# A nanobody interface on a Synergistales NifU domain protein

An arginine projects from a helix of the nitrogen-fixing NifU domain protein from Synergistales, and a 122-residue nanobody meets it with glutamate and tyrosine side chains. All structures and binding effects described here are computational predictions, and none has been measured.

Target sequence: MEEQIKKLIEEEIRPALQSHGGDIDFKGFDQASGVVTVALTGACGTCPFAQETLRVQVEQVIRRSFPSVTAVKREG

Starting nanobody sequence: EVQLVESGGGVVQPGGSLRLSCAASGFTISTFYMYWYRQAAGIERELIASINTGGITVYVDSVKGRFTISRDNSENTMYLQMNSLRAEDTGLYYCASEDIQRYLAGGGEFYWGQGTLVTVSS

Co-folded model of the target and the binder:
Amino acid sequence: MEEQIKKLIEEEIRPALQSHGGDIDFKGFDQASGVVTVALTGACGTCPFAQETLRVQVEQVIRRSFPSVTAVKREG
Amino acid sequence: EVQLVESGGGVVQPGGSLRLSCAASGFTISTFYMYWYRQAAGIERELIASINTGGITVYVDSVKGRFTISRDNSENTMYLQMNSLRAEDTGLYYCASEDIQRYLAGGGEFYWGQGTLVTVSS
């Protein structure tokens, strides 16, 4: 599952974010808790609320393909 | 105009099979996430199967091994093959779609079909 989550991030999520000047890096998946950790880097020129909105959107996209994922959190 | 039109519903005996179709127009399904939902009487509409742009499929436990989601990009149509049908599978089946690229850009829309009725009874 972790490898498939990395593939989704690299092939679908990252290109979408990069098209607006953002970026994402996979940092880990805790199978016991279902938590995916990512780094969301680079502002896309939006206000601070856009960063939390983006985290929520990324979480929902990942959960659409991997329902056992319970949350996506940002690493600093 | 974006449209999703379901077909293939009907009355079938327990243990029978049906194949649902979802014909899409106004967009190309190969670039969208596609979903099947169902709504039984007295229950909220529930996601039962999905297929992403890369072909990764997801099923809820109650349909795993019995239902298969697929798509034919050349016909712009998604399918749900339903085998070993049970009375609890009775309900209104909806297809749905989403452009993940637009969703991540802050805009995306979720599109719904009108539904096709599946009744499993003796």

Numbering is sequential along each chain and follows no antibody scheme. In the starting complex, that arginine, target Arg64, lies on a largely helical surface that also presents acidic Glu12 and nonpolar Ile13, Ala16 and Val61, with Phe66 and Pro67 in an adjoining loop. Every mutation is in the binder and is made on the running best, initially the starting nanobody.

## CDR3 and the contacts with target Arg64

The mutant with aspartate in place of Tyr103 is predicted to bind worse than the running best. This CDR3 tyrosine lies against target Gln57 and Val61, and its backbone hydrogen-bonds to Gln57. The mutant cannot be placed reliably, but a short, charged side chain is probably a poor substitute for a ring covering valine.

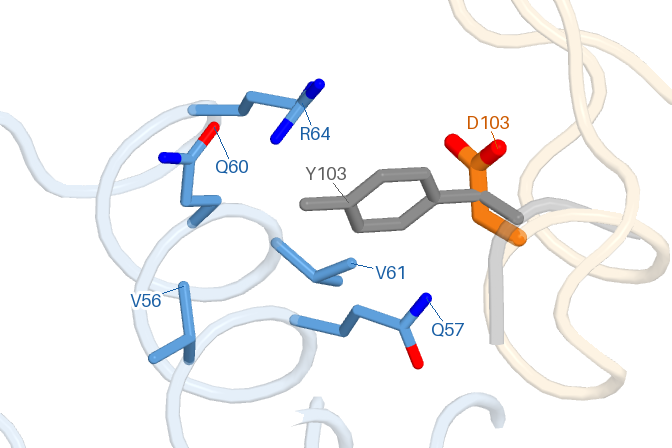
Aspartate in place of Tyr103, overlaid on the earlier pose, with the old side chain gray, the new one orange and target residues, including Gln57, Gln60 and Val61, blue. These views use one predicted model apiece and draw its polar contacts as dashes; the text follows the consensus of the predictions, so the two can differ.

With leucine in place of Tyr35, modelled binding gets worse. The CDR1 tyrosine forms a hydrogen bond with target Arg64. Leucine has no polar side-chain group to do the same, which may account for the decline, although the mutant's position on the target is uncertain.

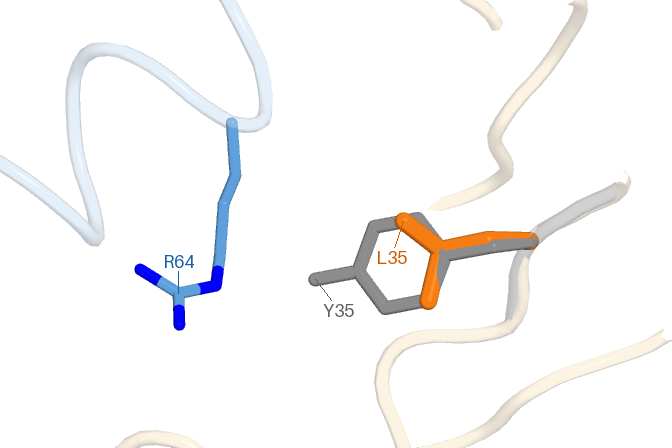
Leucine in place of Tyr35, overlaid on the earlier pose beside target Arg64.

The predicted interaction suffers with arginine in place of Leu104. This CDR3 leucine nestles among target Ile13, Ala16, Leu17, Gln57, Val58 and Val61. No dependable arrangement emerges for the mutant, but burying a charge in so nonpolar a patch is likely to be costly.

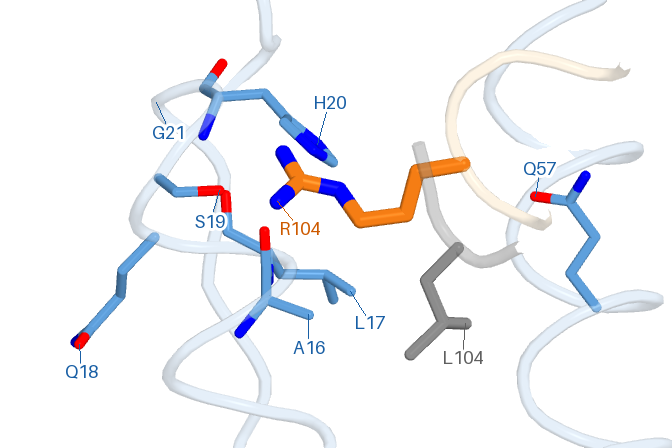
Arginine in place of Leu104, overlaid on the earlier pose near target Ala16, Leu17, His20 and Gln57.

For computed binding, arginine in place of Glu98 is detrimental. The CDR3 glutamate forms a salt bridge with target Arg64. The new contacts are unresolved, but reversing the charge presumably turns attraction into repulsion.

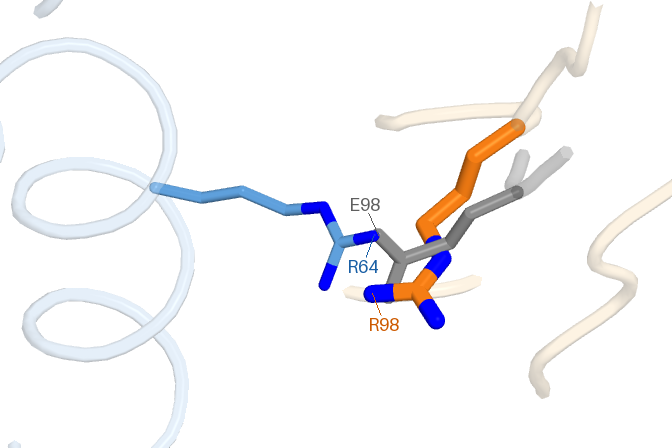
Arginine in place of Glu98, shown with target Arg64.

There is reason to expect that isoleucine in place of Phe110 makes binding stronger. Neither residue keeps a steady contact with the target, so the contacts do not explain the gain; an effect on the shape of CDR3 is one possibility. This mutant replaces the starting nanobody as the running best.

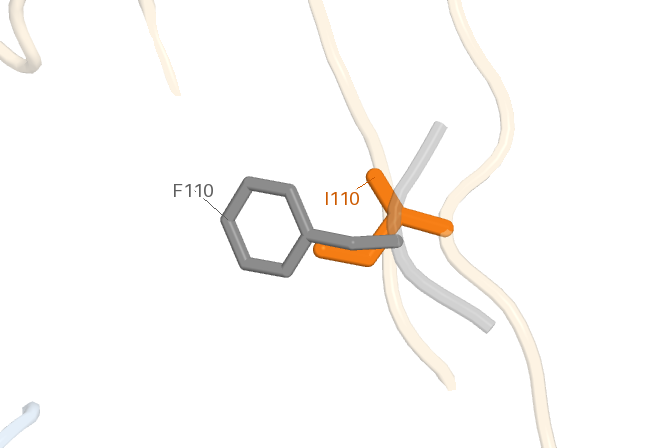
Isoleucine in place of Phe110, with no target residue close enough to be drawn.

## Around target Glu12, Val61, Arg64 and Phe66

Set against the running best, the mutant with tyrosine in place of Ser50 is predicted to bind far worse. The small CDR2 serine only grazes target Arg64. A bulky ring may crowd the binder residues gathered around that arginine, though there is no trustworthy model of the mutant complex to confirm it.

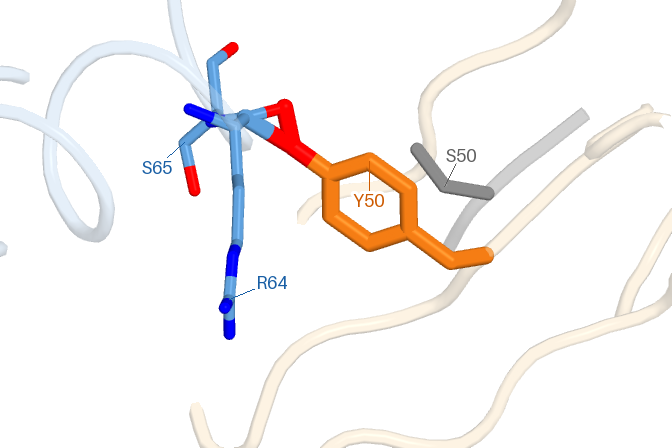
Tyrosine in place of Ser50, shown with target Arg64 and Ser65.

When it comes to phenylalanine in place of Tyr33, predicted binding gets much worse. The CDR1 tyrosine hydrogen-bonds to target Glu12 and rests against both Glu12 and Arg64, whereas the mutant has no well-defined placement. Only the hydroxyl is removed, which suggests that its bond to the glutamate matters and that the ring alone is insufficient.

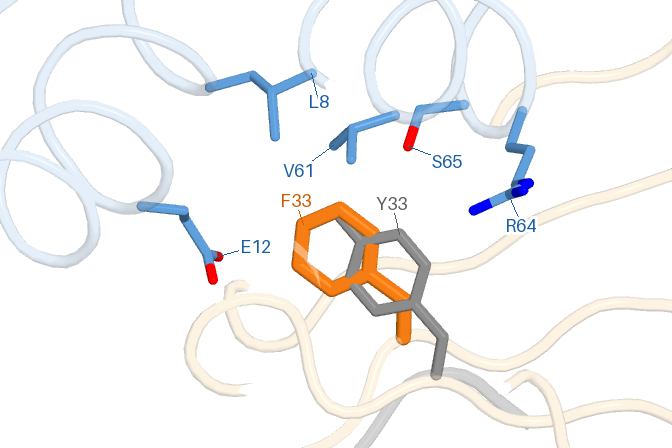
Phenylalanine in place of Tyr33, shown with target Leu8, Glu12, Val61, Arg64 and Ser65.

The modelled interaction suffers greatly with valine in place of Ile100. The CDR3 isoleucine makes a nonpolar contact with target Val61. Valine is chemically similar but one carbon smaller, and it may leave that contact underfilled. With the mutant's geometry uncertain, the size of the loss is hard to explain.

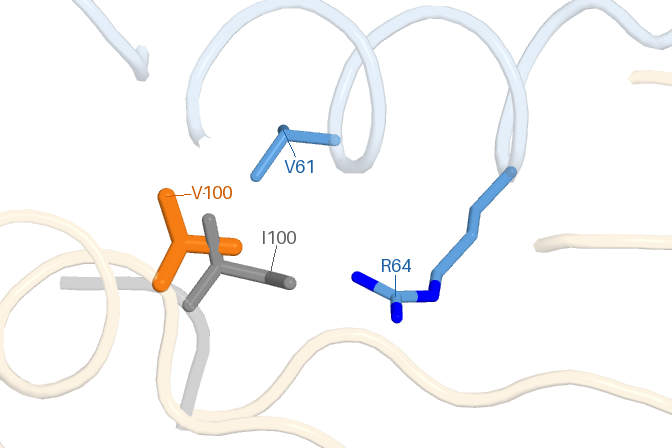
Valine in place of Ile100, shown with target Val61 and Arg64.

For predicted binding, tryptophan in place of Tyr35 is highly detrimental. The tyrosine hydrogen-bonds to target Arg64, and no reliable contacts can be assigned to its replacement. Tryptophan is aromatic but bulkier and, like leucine, lacks a side-chain oxygen to accept a bond from arginine. Both mutants thus point to a role for the hydroxyl.

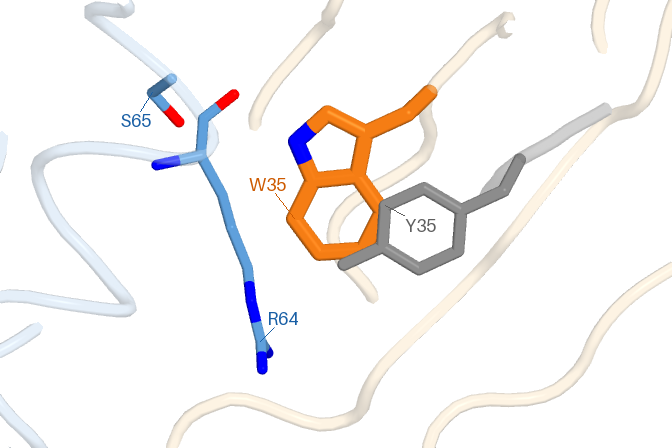
Tryptophan in place of Tyr35, shown with target Arg64 and Ser65.

Tyrosine in place of Ile56 is expected to make binding much weaker. The CDR2 isoleucine sits against Phe66 in the target's loop. The mutant settles into no convincing pose, perhaps because a longer, flat side chain with a polar tip fits poorly where a compact aliphatic one sits.

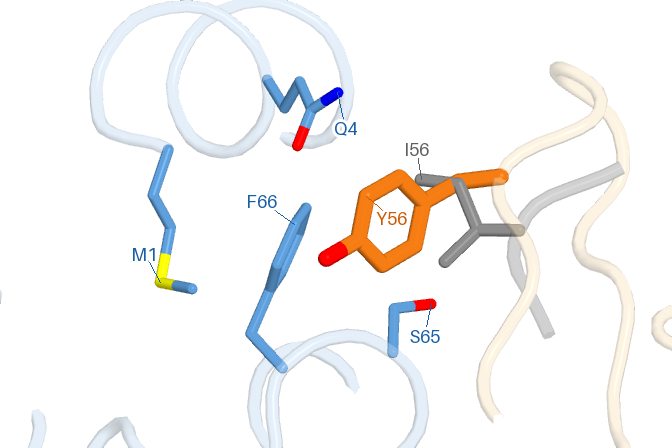
Tyrosine in place of Ile56, shown with target Met1, Gln4, Ser65 and Phe66.

The double mutant with glutamine in place of Asn52 and tyrosine in place of Ile100 is computed to bind far worse than the running best. Binder Asn52 hydrogen-bonds to target Ser65, while binder Ile100 touches target Val61. Both replacements are larger and could disturb these contacts, but the mutant complex is unresolved and this comparison cannot apportion the loss.

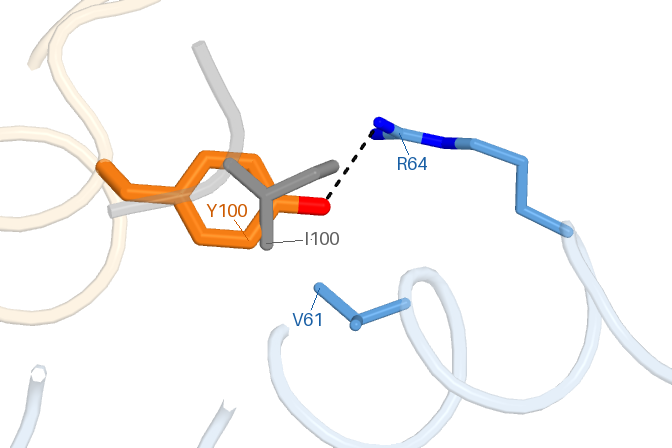
Tyrosine in place of Ile100 in the double mutant, shown with target Val61 and Arg64.

With tyrosine in place of Ile100 alone, modelled binding again gets far worse. This mutation is therefore sufficient for a large loss, and the effect of binder Gln52 remains unknown. The tyrosine's contacts are uncertain, but the losses with both smaller and larger residues suggest a closely fitted space beside target Val61. The running best still carries only the Ile110 mutation.

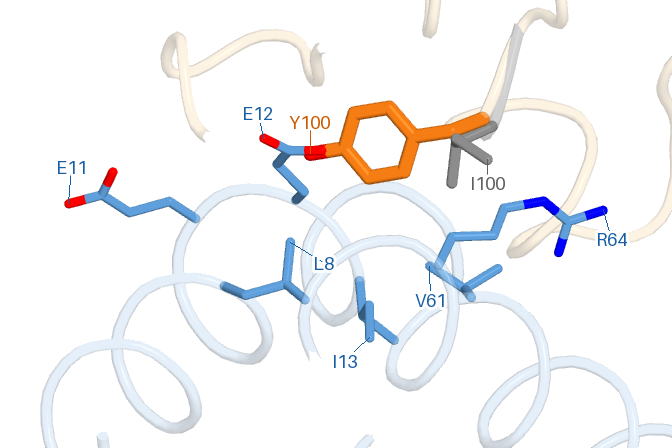
Tyrosine in place of Ile100, overlaid on the earlier pose near target Glu12, Ile13, Val61 and Arg64.

## The CDR2 and CDR3 flanks

The predicted interaction benefits from glutamine in place of Gly54. The CDR2 glycine has only a glancing contact with target Glu12, whereas glutamine reaches target Lys7 and lies against it. A long, neutral, polar side chain plausibly suits this charged stretch of helix, adding contact while remaining compatible with water. Gln54 joins Ile110 in the running best.

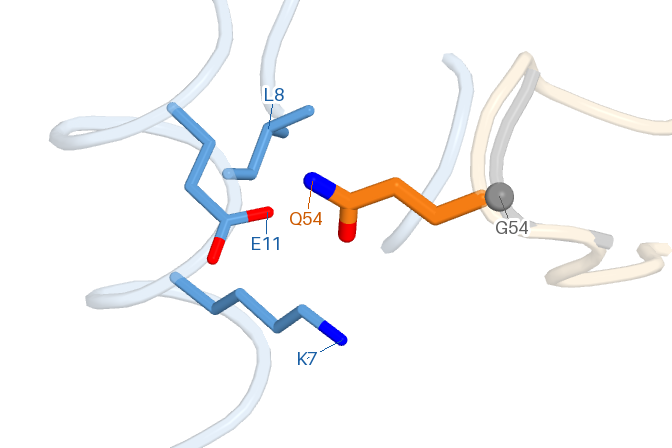
Glutamine in place of Gly54, shown with target Lys7, Leu8 and Glu11.

For computed binding, glutamine in place of Ile56 is strongly detrimental. Isoleucine offers target Phe66 a hydrocarbon surface, which a flexible amide would probably replace poorly, although the mutant cannot be positioned with confidence. Together with the tyrosine result, this suggests a preference for a compact, nonpolar residue.

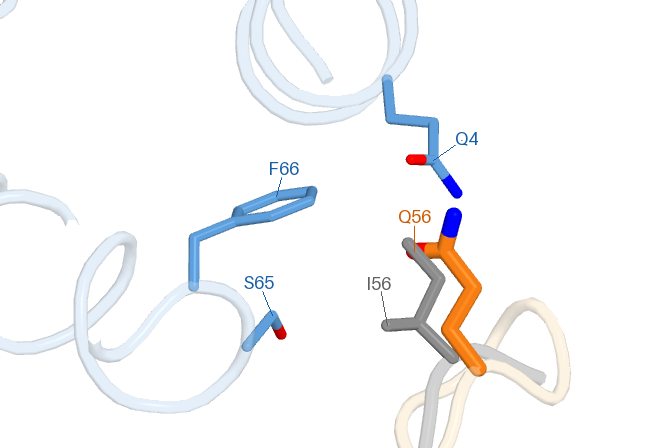
Glutamine in place of Ile56, overlaid on the earlier pose near target Gln4, Ser65 and Phe66.

There is reason to expect that serine in place of Gly106 makes binding much weaker. The glycine merely brushes target Gln57 and the mutant's placement is unclear, so the contacts explain little. CDR3 may need a backbone conformation that glycine adopts easily, or it may have no room for a side chain here.

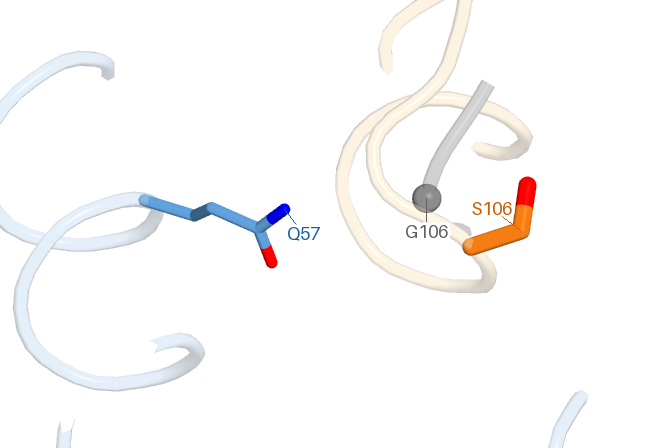
Serine in place of Gly106, shown with target Gln57.

Compared with the running best, the mutant with isoleucine in place of Gln54 is predicted to bind worse. Glutamine contacts target Lys7, and isoleucine extends that contact to target Leu8 and Glu11. The wider footprint may fail to help because a branched hydrocarbon is less compatible with the charged lysine and glutamate. The binder keeps Gln54.

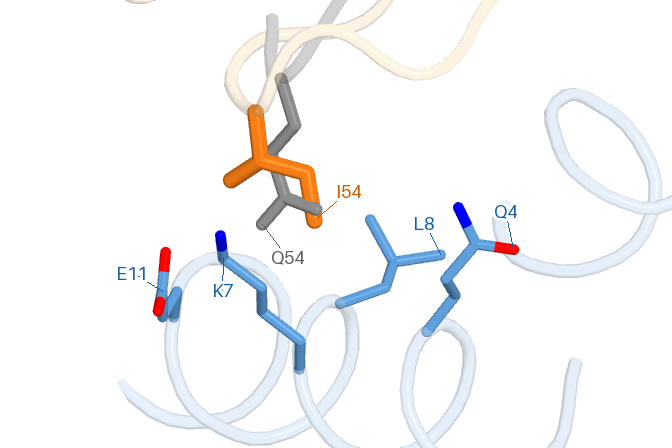
Isoleucine in place of Gln54, shown with target Gln4, Lys7, Leu8 and Glu11.

With tryptophan in place of Phe32 and arginine in place of Gly107, modelled binding gets better. In CDR1, neither aromatic residue engages the target consistently. In CDR3, the glycine has no lasting contact and the arginine only just reaches target His20. These contacts hardly explain the gain, and neither mutation can be credited separately. Both enter the running best.

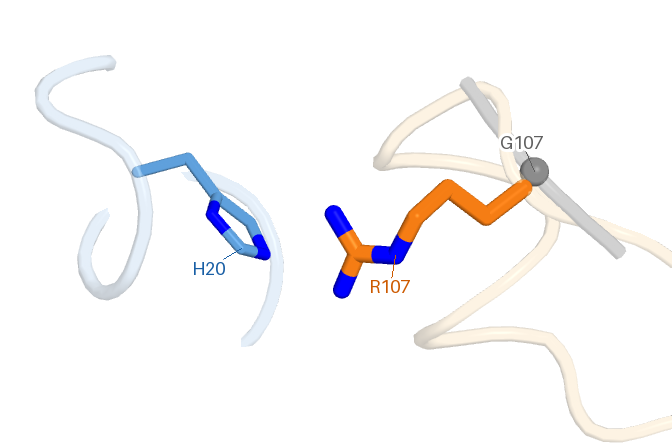
Arginine in place of Gly107 in the double mutant, shown with target His20.

On this updated background, the predicted interaction suffers greatly with aspartate in place of Tyr103. The tyrosine retains its backbone hydrogen bond to target Gln57 and its packing against Gln57 and Val61, and here it also touches and hydrogen-bonds to target Gln60. The aspartate mutant again lacks a dependable pose and is not retained. The loss is larger than on the starting nanobody, possibly because there is more contact to give up.

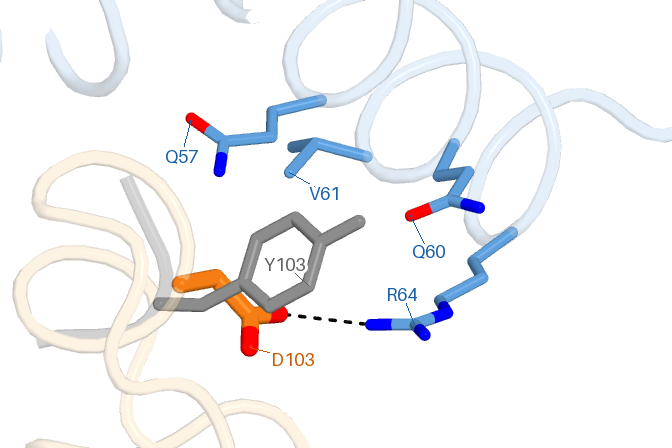
Aspartate in place of Tyr103, shown with target Gln57, Gln60, Val61 and Arg64.

## The whole interface

The best design overall carries tryptophan in place of Phe32, glutamine in place of Gly54, arginine in place of Gly107 and isoleucine in place of Phe110. It is predicted to bind far better than the starting nanobody, and its interface is modelled with moderate confidence.

Final nanobody sequence: EVQLVESGGGVVQPGGSLRLSCAASGFTISTWYMYWYRQAAGIERELIASINTQGITVYVDSVKGRFTISRDNSENTMYLQMNSLRAEDTGLYYCASEDIQRYLAGRGEIYWGQGTLVTVSS

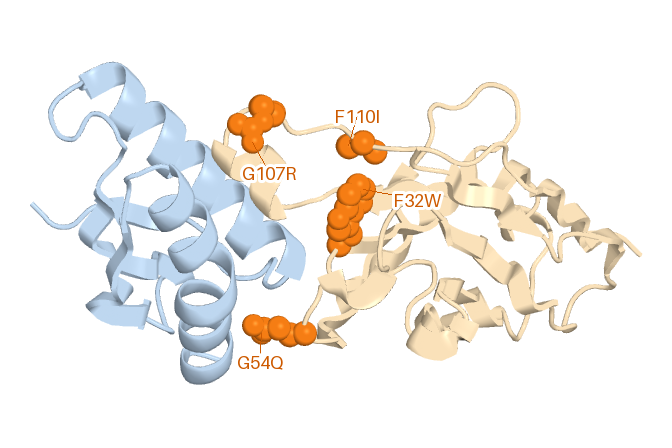
The final complex, with the target pale blue, the binder pale orange and the side chains that differ from the start as orange spheres.

The predictions favor a binder that gives the target's charged residues specific partners: an acidic Glu98 and a hydroxyl-bearing Tyr35 for target Arg64, and the hydroxyl of Tyr33 for target Glu12. They also favor closely fitted packing, with binder Ile100 and aromatic Tyr103 over target Val61, binder Leu104 in the nonpolar helical patch, and binder Ile56 against target Phe66. Binder Asn52 and Thr53 add hydrogen bonds to target Ser65 and Glu12, respectively, though no mutant isolates their contributions.

Around this core, the predictions prefer polar glutamine to glycine or isoleucine at binder position 54, and they favor keeping binder Ser50 and Gly106 small. Binder Ile110 and the pairing of Trp32 with Arg107 are also favored, for reasons the contacts leave open. The predictions argue against charge in place of Tyr103 or Leu104, a positive residue facing target Arg64, removal of the hydroxyls of binder Tyr33 and Tyr35, a polar group at binder position 56, and either shrinking or enlarging binder Ile100.